Recognition of a MerR-type protein by a nanobody

A tyrosine in a short loop between two helices marks the site considered here. It belongs to an HTH MerR-type domain-containing protein from Planctomycetota, and the binder is a nanobody of 125 residues. All structures and binding effects described below are predictions, and none has been measured.

Target sequence: MSEKSKLAPIGAAAKKAGVSRQSLQYYLMVGLLEPTEITPTGRRLFDQKCIERIKIIKKLNKSGYPLRAIRELFMEGRGELKGDNL

Starting nanobody: DVQLVESGGGLVQPGGSLRLSCAASGFTPVQPLEGWFRQAPGKEREFIGAIIWRTGRVYYAVSEKGRFTISRDNSKNTLYLQMNSLRPEDTAVYYCAAPRISLDDDGLLIFYEYWGQGTLVTVSS

Co-folded model of the target and the binder:
Amino acid sequence: MSEKSKLAPIGAAAKKAGVSRQSLQYYLMVGLLEPTEITPTGRRLFDQKCIERIKIIKKLNKSGYPLRAIRELFMEGRGELKGDNL
Amino acid sequence: DVQLVESGGGLVQPGGSLRLSCAASGFTPVQPLEGWFRQAPGKEREFIGAIIWRTGRVYYAVSEKGRFTISRDNSKNTLYLQMNSLRPEDTAVYYCAAPRISLDDDGLLIFYEYWGQGTLVTVSS
């Protein structure tokens, strides 16, 4: 299936991830994730990878980790460098 | 692969100090974040603080008032919690945790959270 056929706008993405729209908006504002795509009219769209990331952010924040600390985990997953293989 | 084992718990008088250890073993992937938690009887698990492995930066719970210090000895792959000025309300099982996130070849997130078994700290009044 095409990745574009599974893109969800912010309200649907929040619902699928089990968070409020306001929480997802806040995650975006503080830089915990970026939308997969922004349409020419400015709509933010999210794929399945984004939705899974939102779920993980929710789980960790519910455990008590502050959002700034949670960002560190995703920087490791994004910053795959050849010297980071262990 | 990674196993976490807490130690150092025990009985301590109010006002005393105690140092907890969390030793990691097995394959040791880069873990950017390690945390300390506690759970008192009948209460929900409470975040104490977390340390960023690479930088040594520490994030403490907002409620923490400077009695606890988190540190790490990278040569021993061991996380520490130094607790000072202990009070009866600090009585709890203390846990360390190490969440890990990676991507598989298909770009799907792989999330694991490693927890120790806990070590009991009792502060008698």

Numbering runs sequentially along each chain and follows no antibody scheme. At the start, the target's Tyr65 is surrounded by the binder's framework residues Phe37 and Phe47 and by Leu33, Ala50 and Pro99, from the binding loops CDR1, CDR2 and CDR3 respectively. On one side, CDR3 covers the target helix bearing Arg53, Ile56 and Leu60. On the other, CDR2 meets the helix bearing Ala69, Glu72 and Glu76. Each design is made from the best so far, called the parent, and its replacements are kept only if it improves on that parent.

The first design has methionine in place of Leu33, asparagine in place of Arg54 and phenylalanine in place of Tyr59. Leu33 touches the target's Tyr65, Ala69 and Leu73, Arg54 forms a salt bridge with its Glu76, and Tyr59 lies against its Arg68 and Ala69. Together the replacements are expected to leave affinity about the same. Methionine keeps the leucine's partners, phenylalanine keeps the tyrosine's and adds Glu72, and the binder's Glu113 gains a hydrogen bond to the target's Ser63. The salt bridge disappears, so it seems either dispensable or compensated.

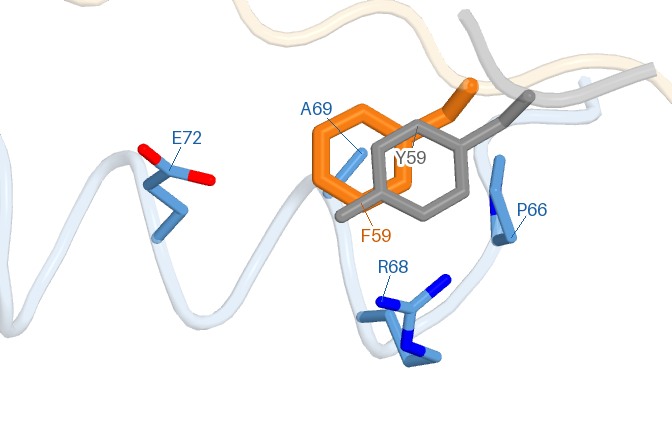
Phenylalanine (orange) in place of Tyr59 (gray), with the target's Pro66, Arg68, Ala69 and Glu72 in blue. Here and below, any dashes link polar atoms that lie close in one sampled model; only those that persist from model to model count as bonds in the text.

The next design puts tyrosine in place of Arg54, the CDR2 partner of the target's Glu76. Set against the parent, it is predicted to bind far less well. No reliable arrangement of the complex emerges, so contacts cannot explain the loss. A large, rigid ring may be hard to accommodate here.

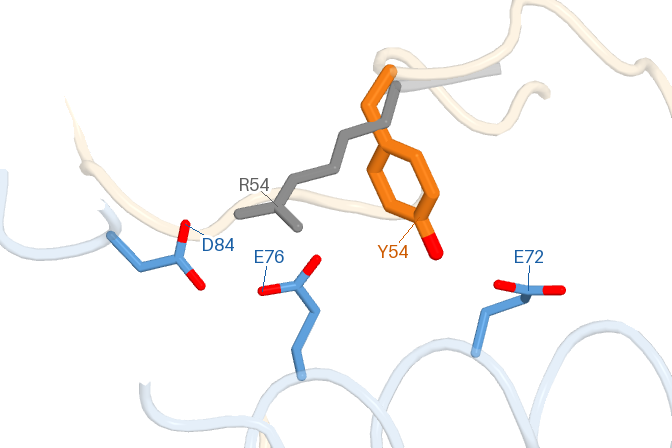
Tyrosine in place of Arg54, laid onto the parent's pose near the target's Glu72, Glu76 and Asp84.

Lysine in place of Pro32, serine in place of Arg57 and glutamate in place of Leu109 come together. Pro32 touches the target's Leu73 and Glu76, Arg57 has no lasting partner, and Leu109 in CDR3 rests on the target's Glu52, Arg53 and Ile56. After these replacements, the binder shows a predicted gain in affinity and becomes the parent. It settles differently, with Glu109 forming a salt bridge to Arg53 while still touching Ile56. Ser57 and Thr55 form hydrogen bonds to the target's Glu72, as Glu113 does to its Ser63, while Lys32 only brushes the surface. Better polar pairing is a likely cause, though this design alone cannot apportion the credit.

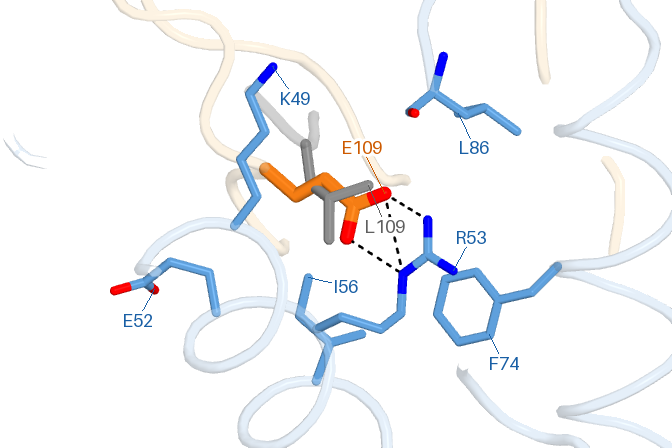
Glutamate in place of Leu109, with target residues including Glu52, Arg53, Ile56 and Phe74.

Serine then stands in place of Lys32, which grazes the target's Leu73, Glu76 and Gly77 from CDR1. Compared with the parent, this binder shows essentially no change in computed affinity. Serine keeps only a faint contact with Leu73, suggesting that the lysine's length and charge contribute little.

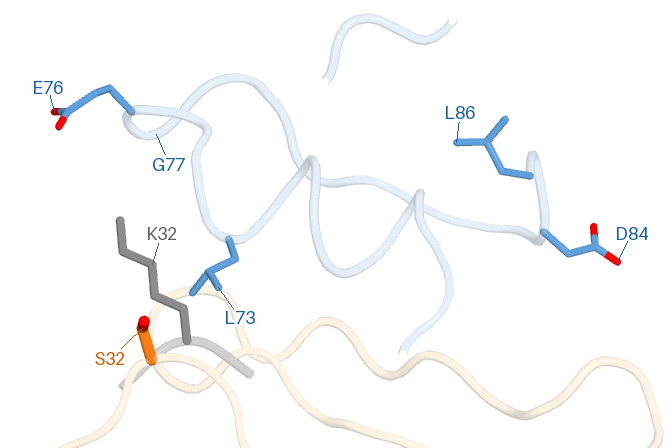
Serine in place of Lys32, near the target's Leu73, Glu76 and Gly77.

Glutamate in place of Gly35 adds a side chain where CDR1 just reaches the target's Tyr65. The replacement is expected to lower affinity greatly. The complex cannot be modelled with confidence, but a plausible reading is that glutamate forces bulk and an unpaired charge into the close, largely nonpolar space around the tyrosine.

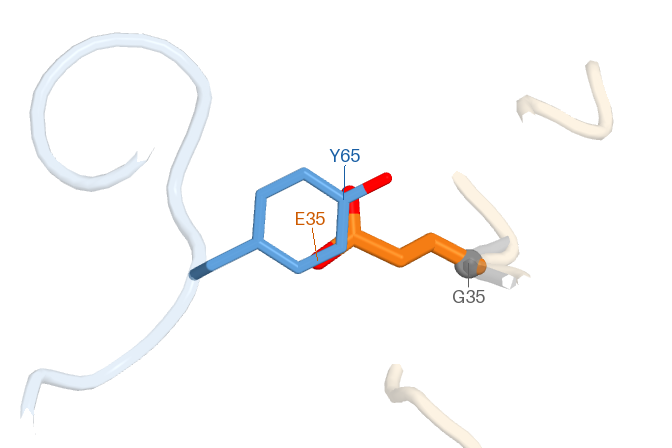
Glutamate in place of Gly35, laid onto the parent's pose beside the target's Tyr65.

Another design has leucine in place of Ile101, a CDR3 residue lying against the target's Ile56 and Phe74. Its predicted binding is inferior to the parent's. Leucine touches the same residues, so the contacts leave the loss unexplained. Isoleucine branches closer to the backbone, which may better suit the shape of this loop.

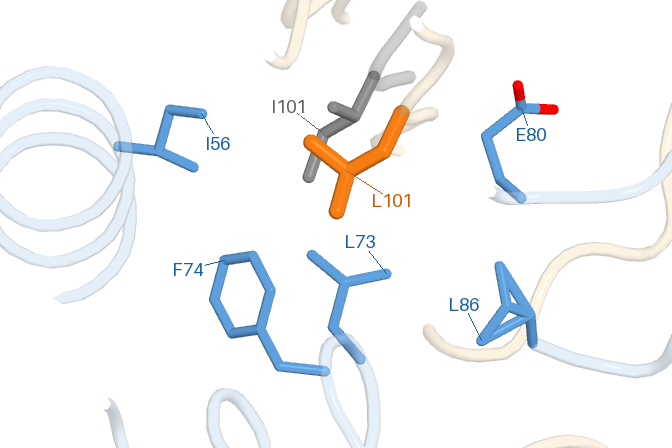
Leucine in place of Ile101, among the target's Ile56, Leu73 and Phe74.

Serine in place of Arg54 again alters the residue paired with the target's Glu76. After this replacement, the binder is predicted to be on a par with the parent. Serine makes a hydrogen bond to the same glutamate, so a positive charge appears unnecessary here.

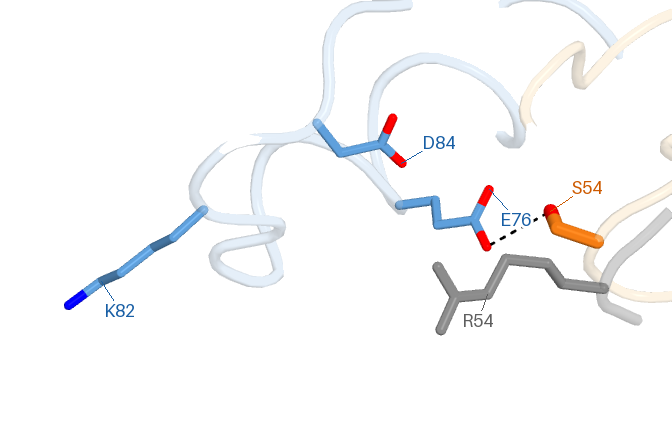
Serine in place of Arg54, with the target's Glu76, Lys82 and Asp84.

Lysine in place of Tyr59 changes a CDR2 residue that now covers the target's Pro66, Arg68 and Ala69 and forms a hydrogen bond to its Glu72. Relative to the parent, the binder shows a large loss of predicted affinity and takes up no well-defined position. Although lysine could in principle pair with Glu72, its flexible chain probably cannot replace the broad face of a ring. The earlier tolerance of phenylalanine fits this reading.

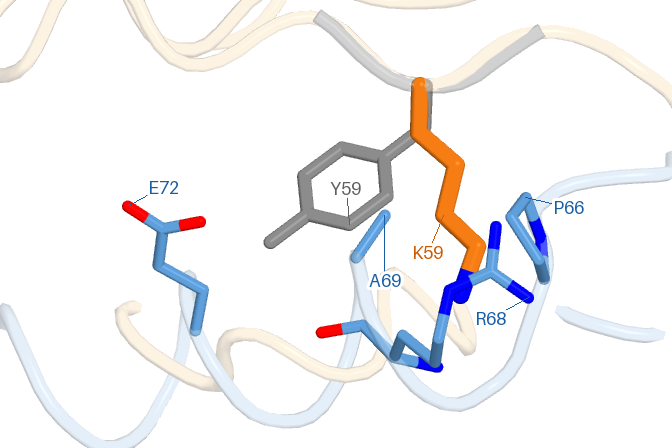
Lysine in place of Tyr59, laid onto the parent's pose by the target's Pro66, Arg68, Ala69 and Glu72.

Isoleucine in place of Ala50 enlarges a CDR2 side chain that touches the target's Tyr65. This is expected to reduce affinity sharply. Isoleucine reaches Ala69 as well, and Ile101 picks up the target's Leu73, but the binder shifts. Thr55 and Ser57 lose their hydrogen bonds to the target's Glu72, and Phe37 leaves its Ser63. The added bulk seems to act as a wedge, costing more elsewhere than it earns locally.

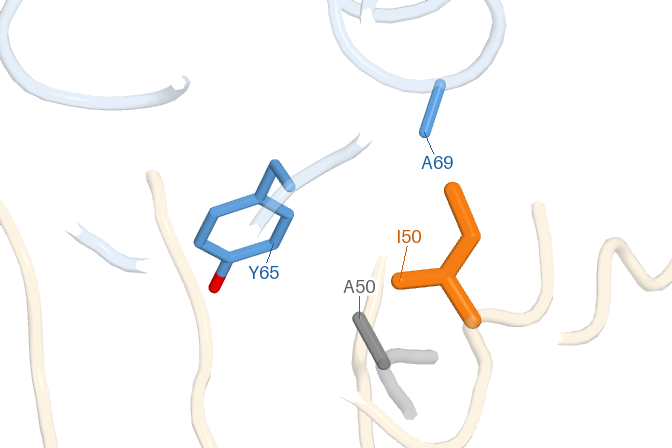
Isoleucine in place of Ala50, beside the target's Tyr65 and Ala69.

In CDR3, leucine goes in place of Phe111, which sits on the target's Ile56, Lys59 and Leu60. Set against the parent, the variant has superior predicted binding and succeeds it. Leucine keeps those partners while the binder resettles. Ile101 gains the target's Leu73, Leu108 gains its Glu52, and Phe37 moves from its Ser63 to Gly64, although Ala50 loses Tyr65 and Thr55 loses its bond to Glu72. A smaller aliphatic group may let CDR3 fit the helical surface more closely.

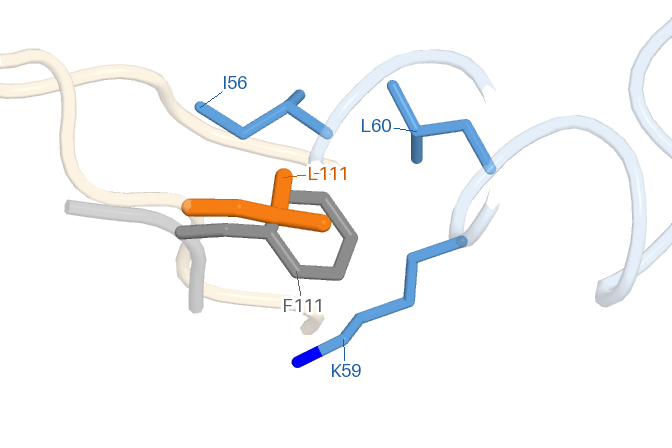
Leucine in place of Phe111, against the target's Ile56, Lys59 and Leu60.

Histidine is tried in place of Arg54, which in this parent only skims the target's Glu76. After the replacement, modelled affinity stays about level. Histidine makes the same marginal contact, consistent with a position that contributes little.

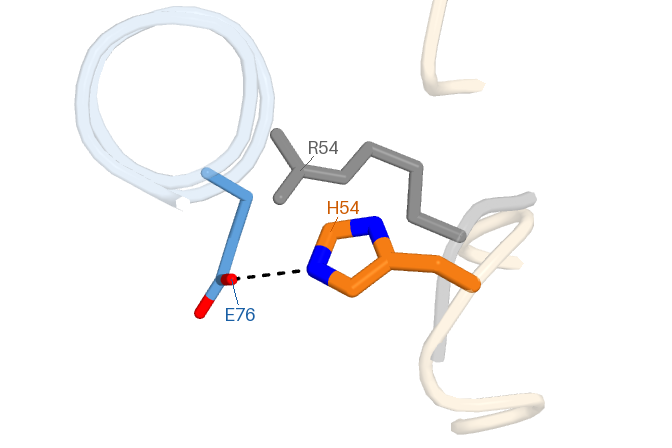
Histidine in place of Arg54, near the target's Glu76.

One design combines phenylalanine in place of Leu33, phenylalanine in place of Ala98 and threonine in place of Glu113. Leu33 contacts the target's Tyr65, Ala69 and Leu73, Ala98 lightly touches Tyr65, and Glu113 lies on the target's Leu60 with a hydrogen bond to its Ser63. Compared with the parent, this binder shows a severe loss of computed affinity. In a shifted complex, Phe33 adds the target's Ile70 and Ala50 regains Tyr65, but neither Phe98 nor Thr113 holds a contact. Crowding near the tyrosine and the lost hydrogen bond are both plausible causes, and they cannot be separated.

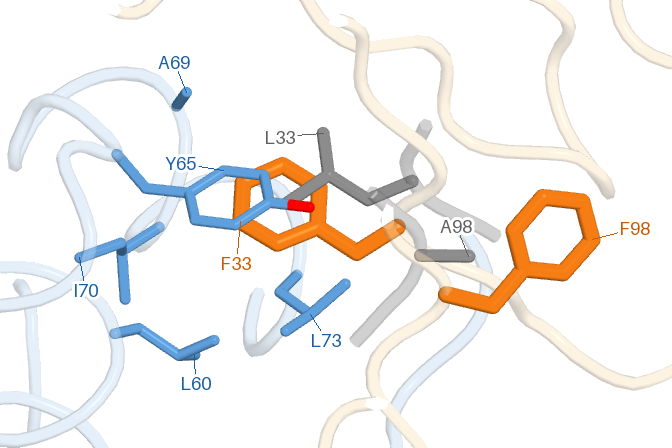
Phenylalanines in place of Leu33 and Ala98, with the target's Leu60, Tyr65, Ala69, Ile70 and Leu73.

Alanine in place of Leu111 shortens the side chain spanning the target's Ile56, Lys59 and Leu60. The replacement is expected to lower affinity. Alanine reaches only Ile56, and Pro99 also loses Leu60, though Glu113 gains contact with Lys59. Leucine's advantage over phenylalanine thus seems a matter of fit, since shrinking further leaves the patch poorly covered.

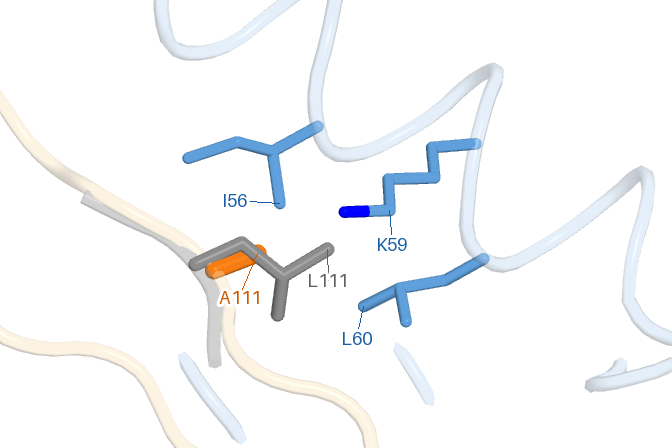
Alanine in place of Leu111, with the target's Ile56, Lys59 and Leu60.

Proline in place of Leu111 faces the same patch. Its predicted binding is far inferior to the parent's. Proline also touches only Ile56, but the binder moves as well, and Leu108 parts from the target's Gln48. Proline's constrained backbone probably adds a distortion of CDR3 to the loss of contact.

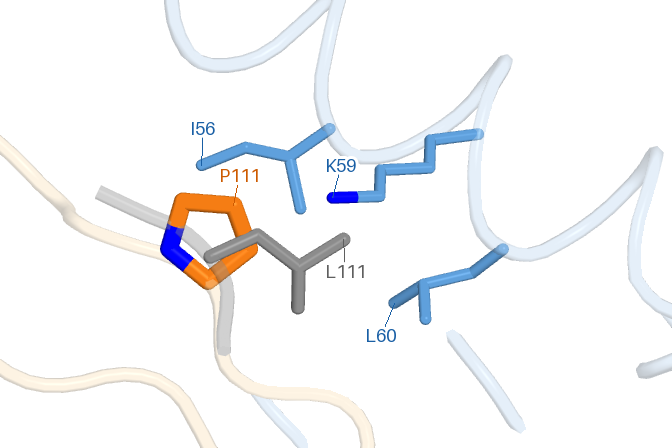
Proline in place of Leu111, with the target's Ile56, Lys59 and Leu60.

Leucine in place of Glu109 restores the starting residue where glutamate pairs with the target's Arg53 and touches its Phe74. After this reversal, the binder is predicted to lose affinity. Leucine lies against Arg53 and Ile56 but cannot form a salt bridge. This isolates one of the earlier combined replacements and suggests that the charge pair accounts for at least part of their benefit.

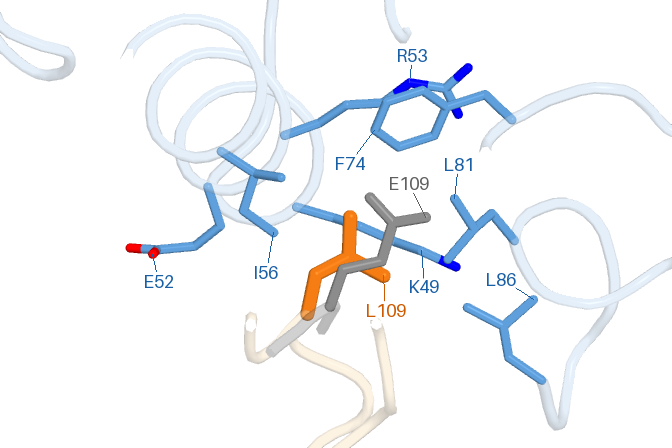
Leucine in place of Glu109, with target residues including Arg53, Ile56 and Phe74.

Tyrosine goes in place of Asp106, a CDR3 residue in glancing contact with the target's Lys49. Relative to the parent, the binder shows no appreciable change in predicted affinity. The ring makes the same slight contact, so the position is probably too peripheral for its chemistry to count.

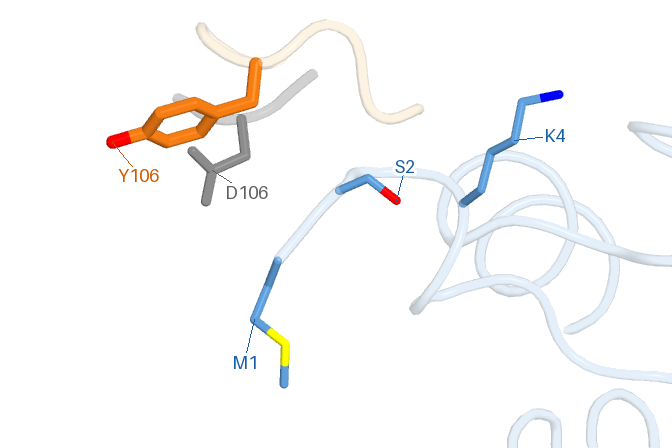
Tyrosine in place of Asp106, with the target's Met1, Ser2 and Lys4.

Valine in place of Pro99 alters an early CDR3 residue that touches the target's Leu60, Tyr65 and Leu73. The replacement is expected to raise affinity, and the design becomes the parent. Valine keeps Leu60 and Tyr65 but gives up Leu73. As the binder shifts, Thr55 and Ser57 bond again with the target's Glu72, and framework Tyr60 gains a backbone hydrogen bond to its Arg68. Removing the proline ring may relax the loop enough for CDR2, across the interface, to seat better.

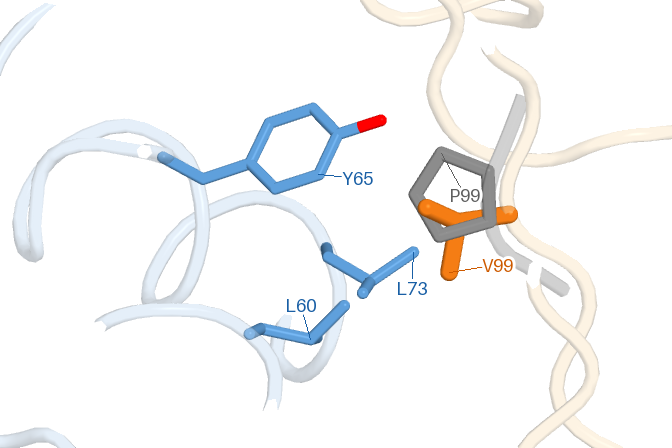
Valine in place of Pro99, among the target's Leu60, Tyr65 and Leu73.

Glycine in place of Ser102 removes a CDR3 side chain with no persistent partner on the target. Its predicted binding is about indistinguishable from the parent's. Glycine finds no partner either, and the added flexibility appears to matter little.

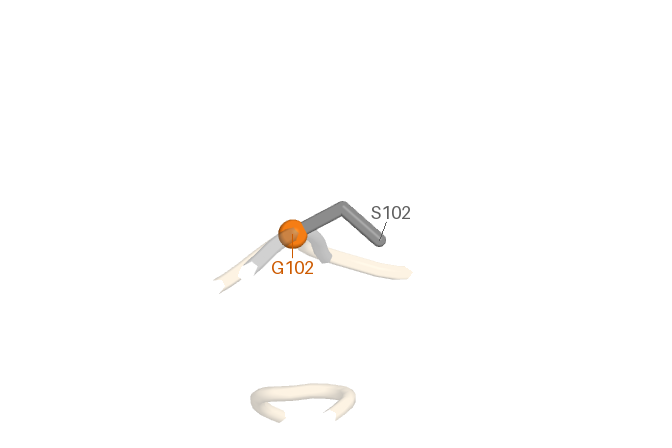
Glycine in place of Ser102, with no target residue close enough to be drawn.

The best design overall carries Lys32, Ser57, Val99, Glu109 and Leu111. It is predicted to bind far better than the starting nanobody, and its interface is modelled with confidence.

Its sequence: DVQLVESGGGLVQPGGSLRLSCAASGFTPVQKLEGWFRQAPGKEREFIGAIIWRTGSVYYAVSEKGRFTISRDNSKNTLYLQMNSLRPEDTAVYYCAAVRISLDDDGLEILYEYWGQGTLVTVSS

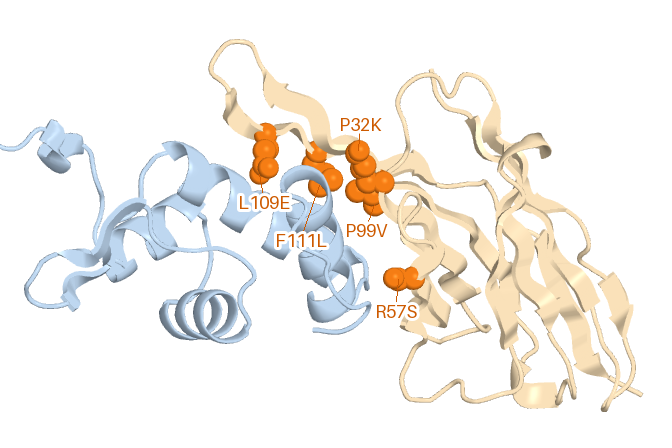
The whole final complex, with the target in pale blue, the binder in pale orange and the side chains that differ from the start as orange spheres.

The predictions favor a binder that encloses the target's Tyr65 with the nonpolar side chains of Leu33, Phe37, Phe47, Ala50 and Val99, while keeping positions 35 and 50 small. Along the neighboring hydrophobic surface they favor aliphatic residues of particular shapes: valine over proline at 99, isoleucine over leucine at 101, and leucine over phenylalanine, alanine or proline at 111. They also favor glutamate at 109, opposite the target's Arg53, and an aromatic ring at 59. Hydrogen bonds from Thr55 and Ser57 to the target's Glu72, and from Glu113 to its Ser63, accompany the best design, though none is tested alone.

Binder positions 32, 102 and 106 tolerate the single replacements tried, and 54 accepts smaller polar residues. The changes to avoid, by these predictions, are added bulk or charge around the target's tyrosine, tyrosine at binder position 54, lysine at 59 and proline at 111.